Mutational analysis of a nanobody designed against Perlwapin

The target is Perlwapin from Haliotis laevigata, with the sequence: YGPNLPGCPPGPYPRICARYCHSDRECKAGYYCCNTGCLNICVPKPKPGLCPAIRPGPCKGNVCSNDQDCPGNQKCCGKPGCRRCYRPEKPGSCPPRKYDAGVCVIYCVGDFDCPGNEKCCGSCPRRCEKPCFD

The starting nanobody, numbered sequentially along its chain, is: QVQLVETGGGLVQPGGSLRLSCTASGYTSDIGVANWVRQAPGKGLEWLSGISADGYDAYYVDSVKGRFTISRDNAKNTLYLQMNSLQPDDTAVYFCARRERSSSSSDYFYWGQGTQVTVSS

In silico complex, binder last:
Amino acid sequence: YGPNLPGCPPGPYPRICARYCHSDRECKAGYYCCNTGCLNICVPKPKPGLCPAIRPGPCKGNVCSNDQDCPGNQKCCGKPGCRRCYRPEKPGSCPPRKYDAGVCVIYCVGDFDCPGNEKCCGSCPRRCEKPCFD
Amino acid sequence: QVQLVETGGGLVQPGGSLRLSCTASGYTSDIGVANWVRQAPGKGLEWLSGISADGYDAYYVDSVKGRFTISRDNAKNTLYLQMNSLQPDDTAVYFCARRERSSSSSDYFYWGQGTQVTVSS
């Protein structure tokens, strides 16, 4: 039997039987071929990480519809009508700053510049730190 | 062993431009966050600019915003600093500092030897 496709993410899909793709190769970069039962369709891959806590503010429409509309590793986050691109986060919070010593350089820009479960913390220097879970 | 080599420094008149390059060599499995830092005569290190590993996010100290542009070409393991509208206050040794993403030490940076930039009429 042919290769199995993964199931598609939740959402409204056309109630039709069609094969618009047979493998990920037929989809544009950042998309994968999935199956809804009788429909094969290319859908965007989610990017890794968590959306940050979003501060309330004026809502000026969507800048993105999905993570693939965002540059680099950024995710599309926010309520419908207020979606924007954000840098992904890792779980936990930054530890309290003990001491601001050393050369002012950035060691990381976001959490995903850090190895493992470490988060990008501070301003200058800005460093990878083990997360706190309080 | 990773080595960083800066090039592109020199003597330039006020208002002039220079483009610095910093090329990394040696075994690395991943290219991390990078910085440009300078040291003027008789002064401490001054951070100028940083750039994310994928090159999409760049940051600058206020004194160089609009004049300096950091960029990178990951295929060539090269970091750039385009410097425009140079002033005598920009005279310094310019260093690149790059973190290897796969390093087990989050505090470990590779530093270049530096390149001299002199802005003088």
């Amino acid at each position: 039997y042919g290769p199995n496709l993964p199931g598609c993410p939740p959402g409204p899909y056309p109630r039709i039987c069609a094969r618009y793709c047979h493998s990920d190769r037929e989809c544009k970069a950042g998309y994968y071929c999935c199956n809804t039962g009788c429909l094969n369709i290319c859908v965007p891959k989610p990017k890794p990480g968590l959306c940050p806590a979003i501060r309330p503010g004026p809502c000026k429409g969507n800048v993105c519809s999905n993570d693939q509309d965002c540059p680099g590793n950024q995710k599309c986050c926010g309520k419908p009508g207020c979606r924007r691109c954000y840098r992904p986060e890792k779980p936990g919070s930054c530890p309290p700053r003990k001491y601001d010593a050393g050369v002012c350089v950035i060691y990381c820009v976001g959490d995903f510049d850090c190895p493992g479960n470490e988060k990008c913390c501070g301003s200058c220097p800005r460093r990878c730190e083990k997360p706190c879970f309080d | 062993q990773v080595q960083l080599v800066e090039t592109g420094g020199g003597l330039v008149q006020p208002g002039g431009s220079l483009r610095l390059s910093c090329t990394a060599s040696g075994y690395t499995s991943d290219i991390g966050v990078a910085n440009w830092v300078r040291q003027a005569p008789g002064k401490g290190l001054e951070w100028l600019s940083g750039i994310s590993a994928d090159g999409y996010d760049a940051y600058y100290v206020d004194s160089v915003k609009g004049r300096f542009t950091i960029s990178r070409d990951n295929a060539k393991n090269t970091l750039y600093l385009q410097m425009n509208s140079l002033q005598p206050d920009d005279t310094a040794v310019y260093f690149c500092a790059r973190r290897e993403r796969s390093s087990s030490s989050s505090d470990y940076f590779y530093w270049g030897q530096g390149t001299q930039v002199t802005v003088s009429s």

All structures and effects on binding described here are computed rather than measured, reflecting how a structure prediction model judges each interface.

The first mutant, G50W, Y56Q and Y108F, is predicted to bind as poorly as the starting design. It adds bulk at binder position 50, replaces a CDR2 ring with an amide and removes a CDR3 hydroxyl. Neither design is placed reliably on the target, so no contacts can be compared, and the starting design is retained.

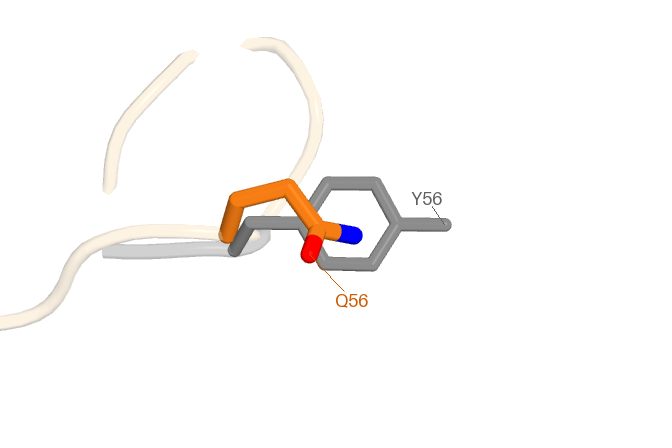
Y56Q, with the old binder overlaid on the new pose, the old side chain gray and the new one orange; target residues, blue in close-ups, are too distant to appear. The close-ups each come from a single predicted structure, whose polar contacts are dashed; some don't hold up in repeat predictions, and the text doesn't count them.

Combining Y59N, S103L and F109L gives a large predicted gain in binding. The nanobody now adopts a defined position, with Leu109 of CDR3 against target Val105 and Tyr107. Asn59 in CDR2 only grazes target Val109, and Leu103 has no consistent partner. Leucine plausibly suits the hydrophobic surface of a valine and a tyrosine, but the gain cannot be assigned to one mutation. All three are carried forward.

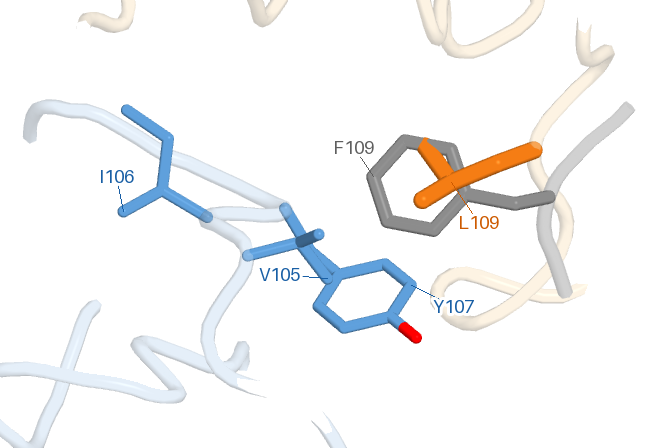
F109L beside target Val105, Ile106 and Tyr107.

Adding A53S, R99L and Y108P is predicted to strengthen binding slightly. In CDR3, Leu99 still rests on target Tyr107 but lacks the arginine's hydrogen bonds to the backbone of target Tyr107 and Asp113. Pro108 gives up a marginal contact with that tyrosine, while Ser53, like the alanine before it, just reaches target Asp113. Binder Asp107 also loses its salt bridge to target Arg127. These contacts do not explain the gain, although proline may stiffen the loop. This mutant becomes the best design so far.

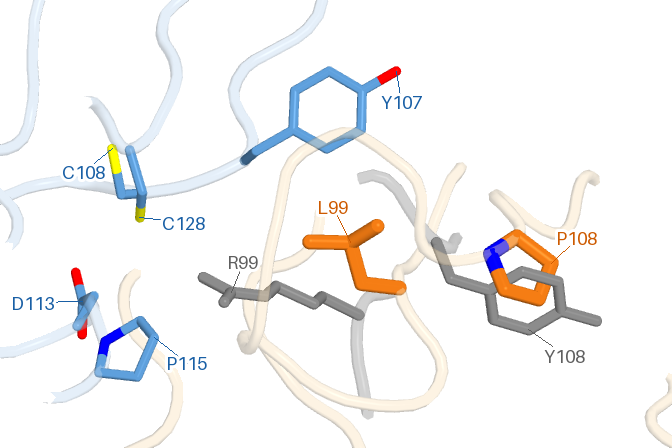
R99L and Y108P with target Tyr107, Cys108, Asp113, Pro115 and Cys128.

With I31V, predicted affinity is essentially unchanged. Neither side chain at this CDR1 position engages the target consistently, which may be why removing a methyl group matters little. Binder Ser105 gains a contact with target Cys128, but the mutation is not kept.

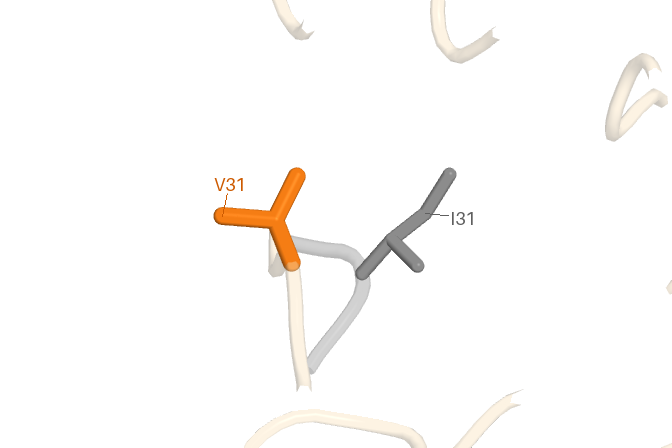
I31V, with no target residue near enough to be drawn.

The mutant N59Y, L99R and L103S, which restores three starting residues, comes out far behind in the prediction. Tyr59 lies against target Val109, replacing the hydrogen bond from Asn59 to target Arg87. Arg99 regains its bond to the backbone of target Tyr107, and position 103 still skims target Pro115. Binder Ser53 gains a hydrogen bond to target Asp113, and binder Asp54 engages target Gly72 and Asn73. However, binder Asn35 loses its packing against target Val105, as does framework Trp47 against target Ile106 and Cys124. The added polar bonds apparently cannot offset these losses, and the mutant is discarded.

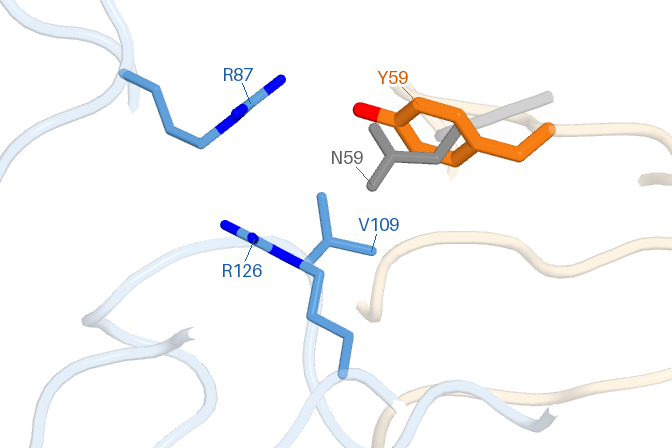
N59Y with target Arg87, Val109 and Arg126.

N35I, D54K and L99I together bring a large predicted loss, and the binder no longer has a dependable placement. In the best design so far, Asn35 contacts target Val105 and hydrogen-bonds to the backbone of target Ile106, a bond that an isoleucine side chain cannot make. Reversing the charge at position 54, near target Gly72 and Asn73, or altering the branching at position 99, against target Tyr107, could also contribute. None is retained.

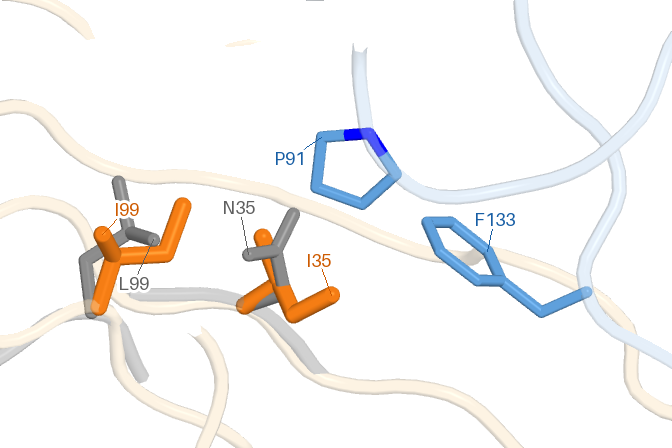
N35I and L99I with target Pro91 and Phe133, the old binder overlaid on the new pose.

Predicted affinity falls with N59Y, L99K and L103G. The hydrogen bond to target Arg87 again disappears, and Tyr59 now leans on target Arg126. Lys99 scarcely reaches target Tyr107, where leucine packs, and Gly103 stays at the fringe of target Pro115. Binder Asn35 shifts its packing from target Val105 to Ile106, while binder Asp57 trades contact with target Val109 for a hydrogen bond to target Gln74. This mutant is also dropped. Both returns to Tyr59 suggest a preference for asparagine, though neither isolates it.

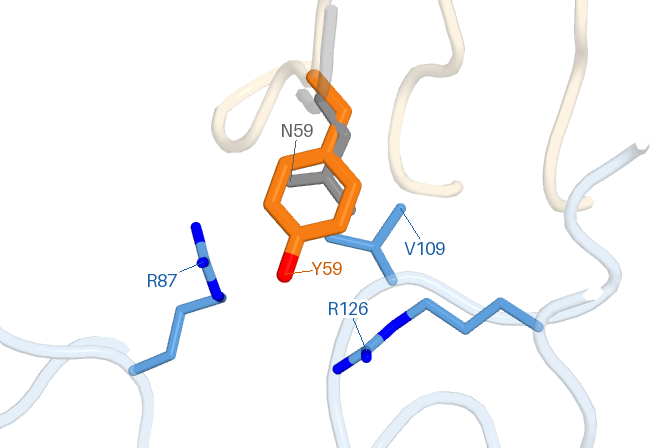
N59Y in this mutant, alongside target Arg87, Val109 and Arg126.

G50I, L103I and L109W are predicted to weaken binding greatly, leaving no reliable bound arrangement. Binder Gly50 lies just within reach of target Ile106 and Val109, where a branched side chain may not fit. Tryptophan may likewise be too large for the place Leu109 occupies on target Val105. The change at position 103, near target Pro115, looks milder, but the effects cannot be separated and all three are rejected.

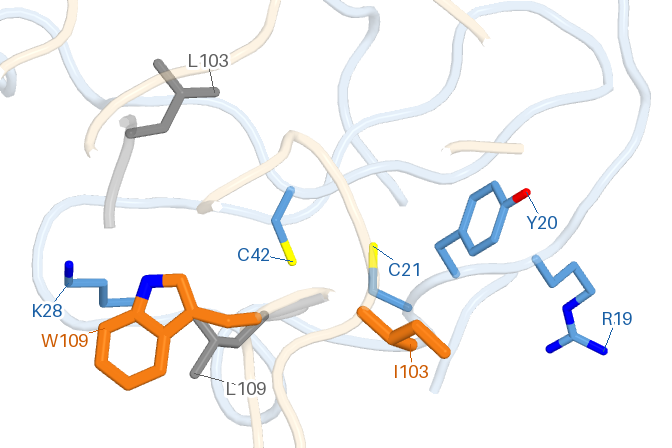
L103I and L109W with target Arg19, Tyr20, Cys21, Lys28 and Cys42, the old binder overlaid on the new pose.

The single mutation A58T decreases predicted affinity. Ala58 in CDR2 brushes target Arg87 and Val109, whereas threonine brushes only Arg87, and neighbouring binder Asp57 gains a hydrogen bond to target Gln74. Such small changes offer no clear explanation. Alanine stays.

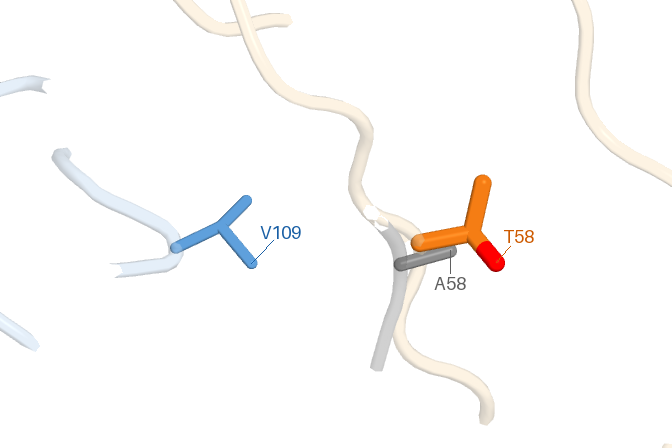
A58T beside target Val109.

D57L produces a slight predicted loss. Asp57 in CDR2 sits against target Arg87 and Val109 and forms a salt bridge with the arginine. Leucine preserves both packing contacts and adds target Gln74, but cannot pair with the charge. Extra packing, including that of binder Ser105 on target Cys128, may partly compensate. The mutation is not adopted.

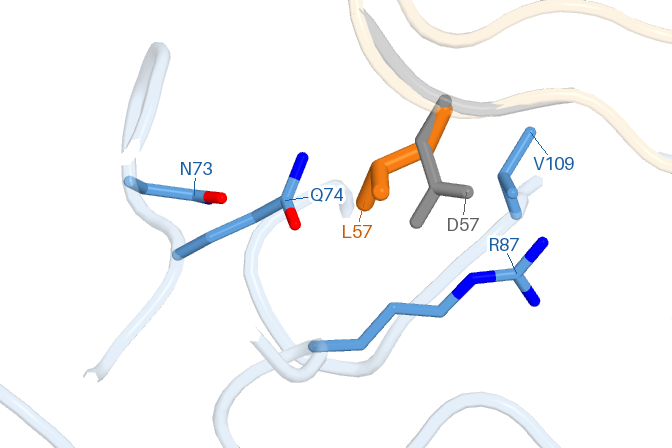
D57L with target Asn73, Gln74, Arg87 and Val109.

At the same position, D57W lowers predicted affinity sharply. Tryptophan hydrogen-bonds to target Asn73 and spreads over target Gln74, Tyr86, Arg87 and Val109, while binder Ser105 meets target Tyr107. Yet target Arg87 loses both its salt bridge and its hydrogen bond from binder Asn59. Leucine sacrifices only the first, which suggests that these polar partners matter more than a broader contact surface. Asp57 is retained.

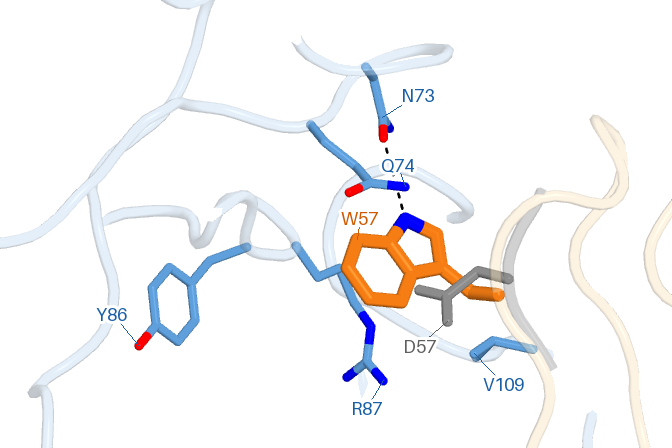
D57W with target Asn73, Gln74, Tyr86, Arg87 and Val109.

The D107G mutant comes out ahead in the prediction. Binder Asp107 in CDR3, having lost its salt bridge earlier, has no stable target contact, and glycine makes only a glancing one with target Tyr107. That contact alone seems too small to explain the gain. Removing an unpaired charge or freeing the backbone beside binder Pro108 may help the loop settle. D107G joins the best design so far.

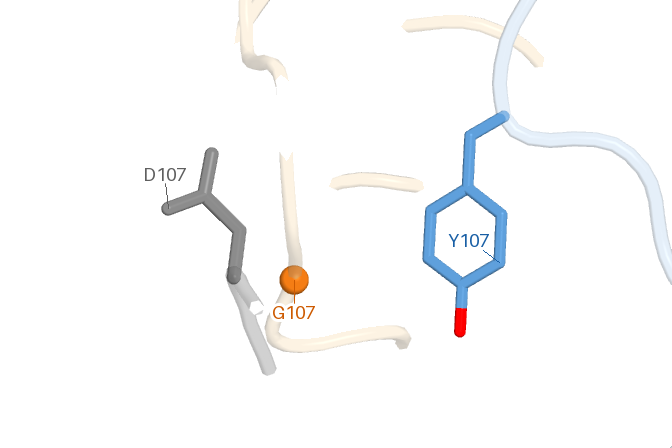
Binder mutation D107G beside target Tyr107.

V33F, N35V and L103Y cause a large drop in predicted affinity, and the binder's placement becomes uncertain. Val33 in CDR1 nestles among target Ile106, Tyr107, Cys108 and Asp113, where phenylalanine may be too bulky. Valine at position 35 cannot reproduce the side-chain hydrogen bond to the target backbone, and tyrosine may disturb the packing that Leu103 now makes on target Asp113. Any of these could be responsible, and none is kept.

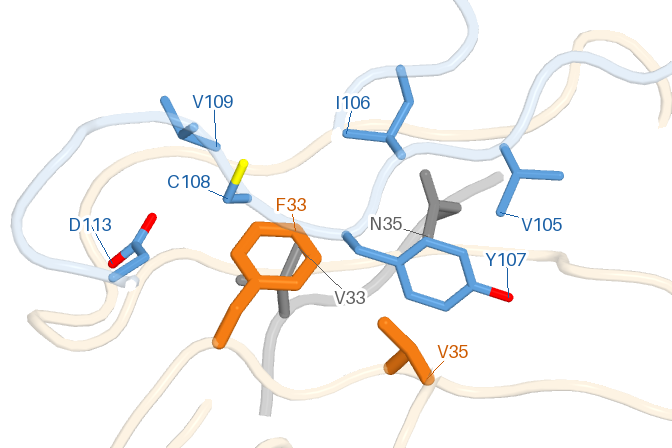
V33F and N35V with target Val105 through Val109 and Asp113.

With G50L, D54Q and N59I, the prediction is again a large loss, without a trustworthy bound position. Isoleucine cannot hydrogen-bond to target Arg87 as Asn59 does, glutamine removes a charge near target Gly72 and Asn73, and leucine may crowd target Ile106 and Val109. The mutant is set aside. Every mutant that enlarges Gly50 lacks a reliable placement, although each carries other mutations too.

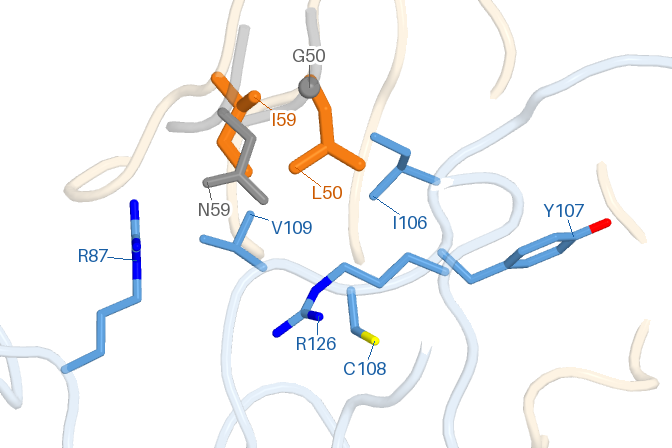
G50L and N59I with target Arg87, Ile106 through Val109, and Arg126.

The best design overall carries A53S, Y59N, R99L, S103L, D107G, Y108P and F109L. It is predicted to bind far better than the starting nanobody, with moderate confidence in the modelled interface.

Its sequence is: QVQLVETGGGLVQPGGSLRLSCTASGYTSDIGVANWVRQAPGKGLEWLSGISSDGYDANYVDSVKGRFTISRDNAKNTLYLQMNSLQPDDTAVYFCARLERSLSSSGPLYWGQGTQVTVSS

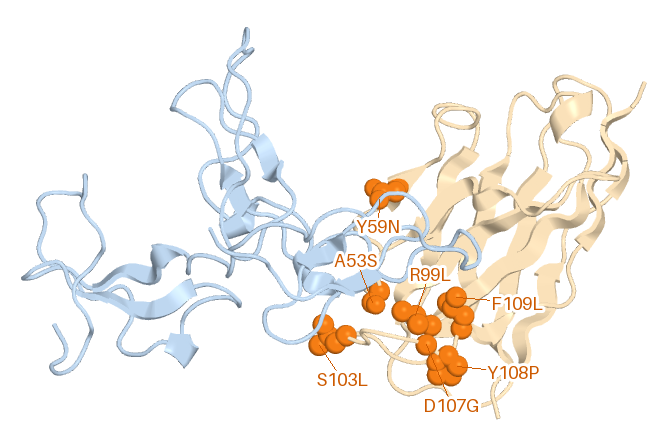
The whole final complex, with Perlwapin pale blue, the nanobody pale orange and side chains that differ from the start as orange spheres.

The predictions favor a binder that covers the largely hydrophobic Perlwapin stretch from Val103 to Val109. Binder Val33, Leu99 and Leu109 supply compact aliphatic side chains around target Tyr107, with Leu109 also reaching target Val105. Framework Trp47 and Trp111 together cover target Val103 through Ile106 and Cys124. Towards the edges, binder Ser52 meets target Val109, binder Tyr56 meets target Pro71 and Gly72, and binder Leu103 meets target Asp113.

The favored polar contacts are specific: binder Asn35 bonds to the backbone of target Ile106, binder Ser105 to target Glu118, and acidic Asp57 and the amide of Asn59 to target Arg87. Single mutations support aspartate at binder position 57, alanine at 58 and glycine at 107. Evidence from combined mutations, which is less certain, argues against added bulk at 33, 50 and 109 and against hydrophobic replacements for the asparagines at 35 and 59. The predictions favor preserving this close packing and these polar pairs over adding contacts at their expense.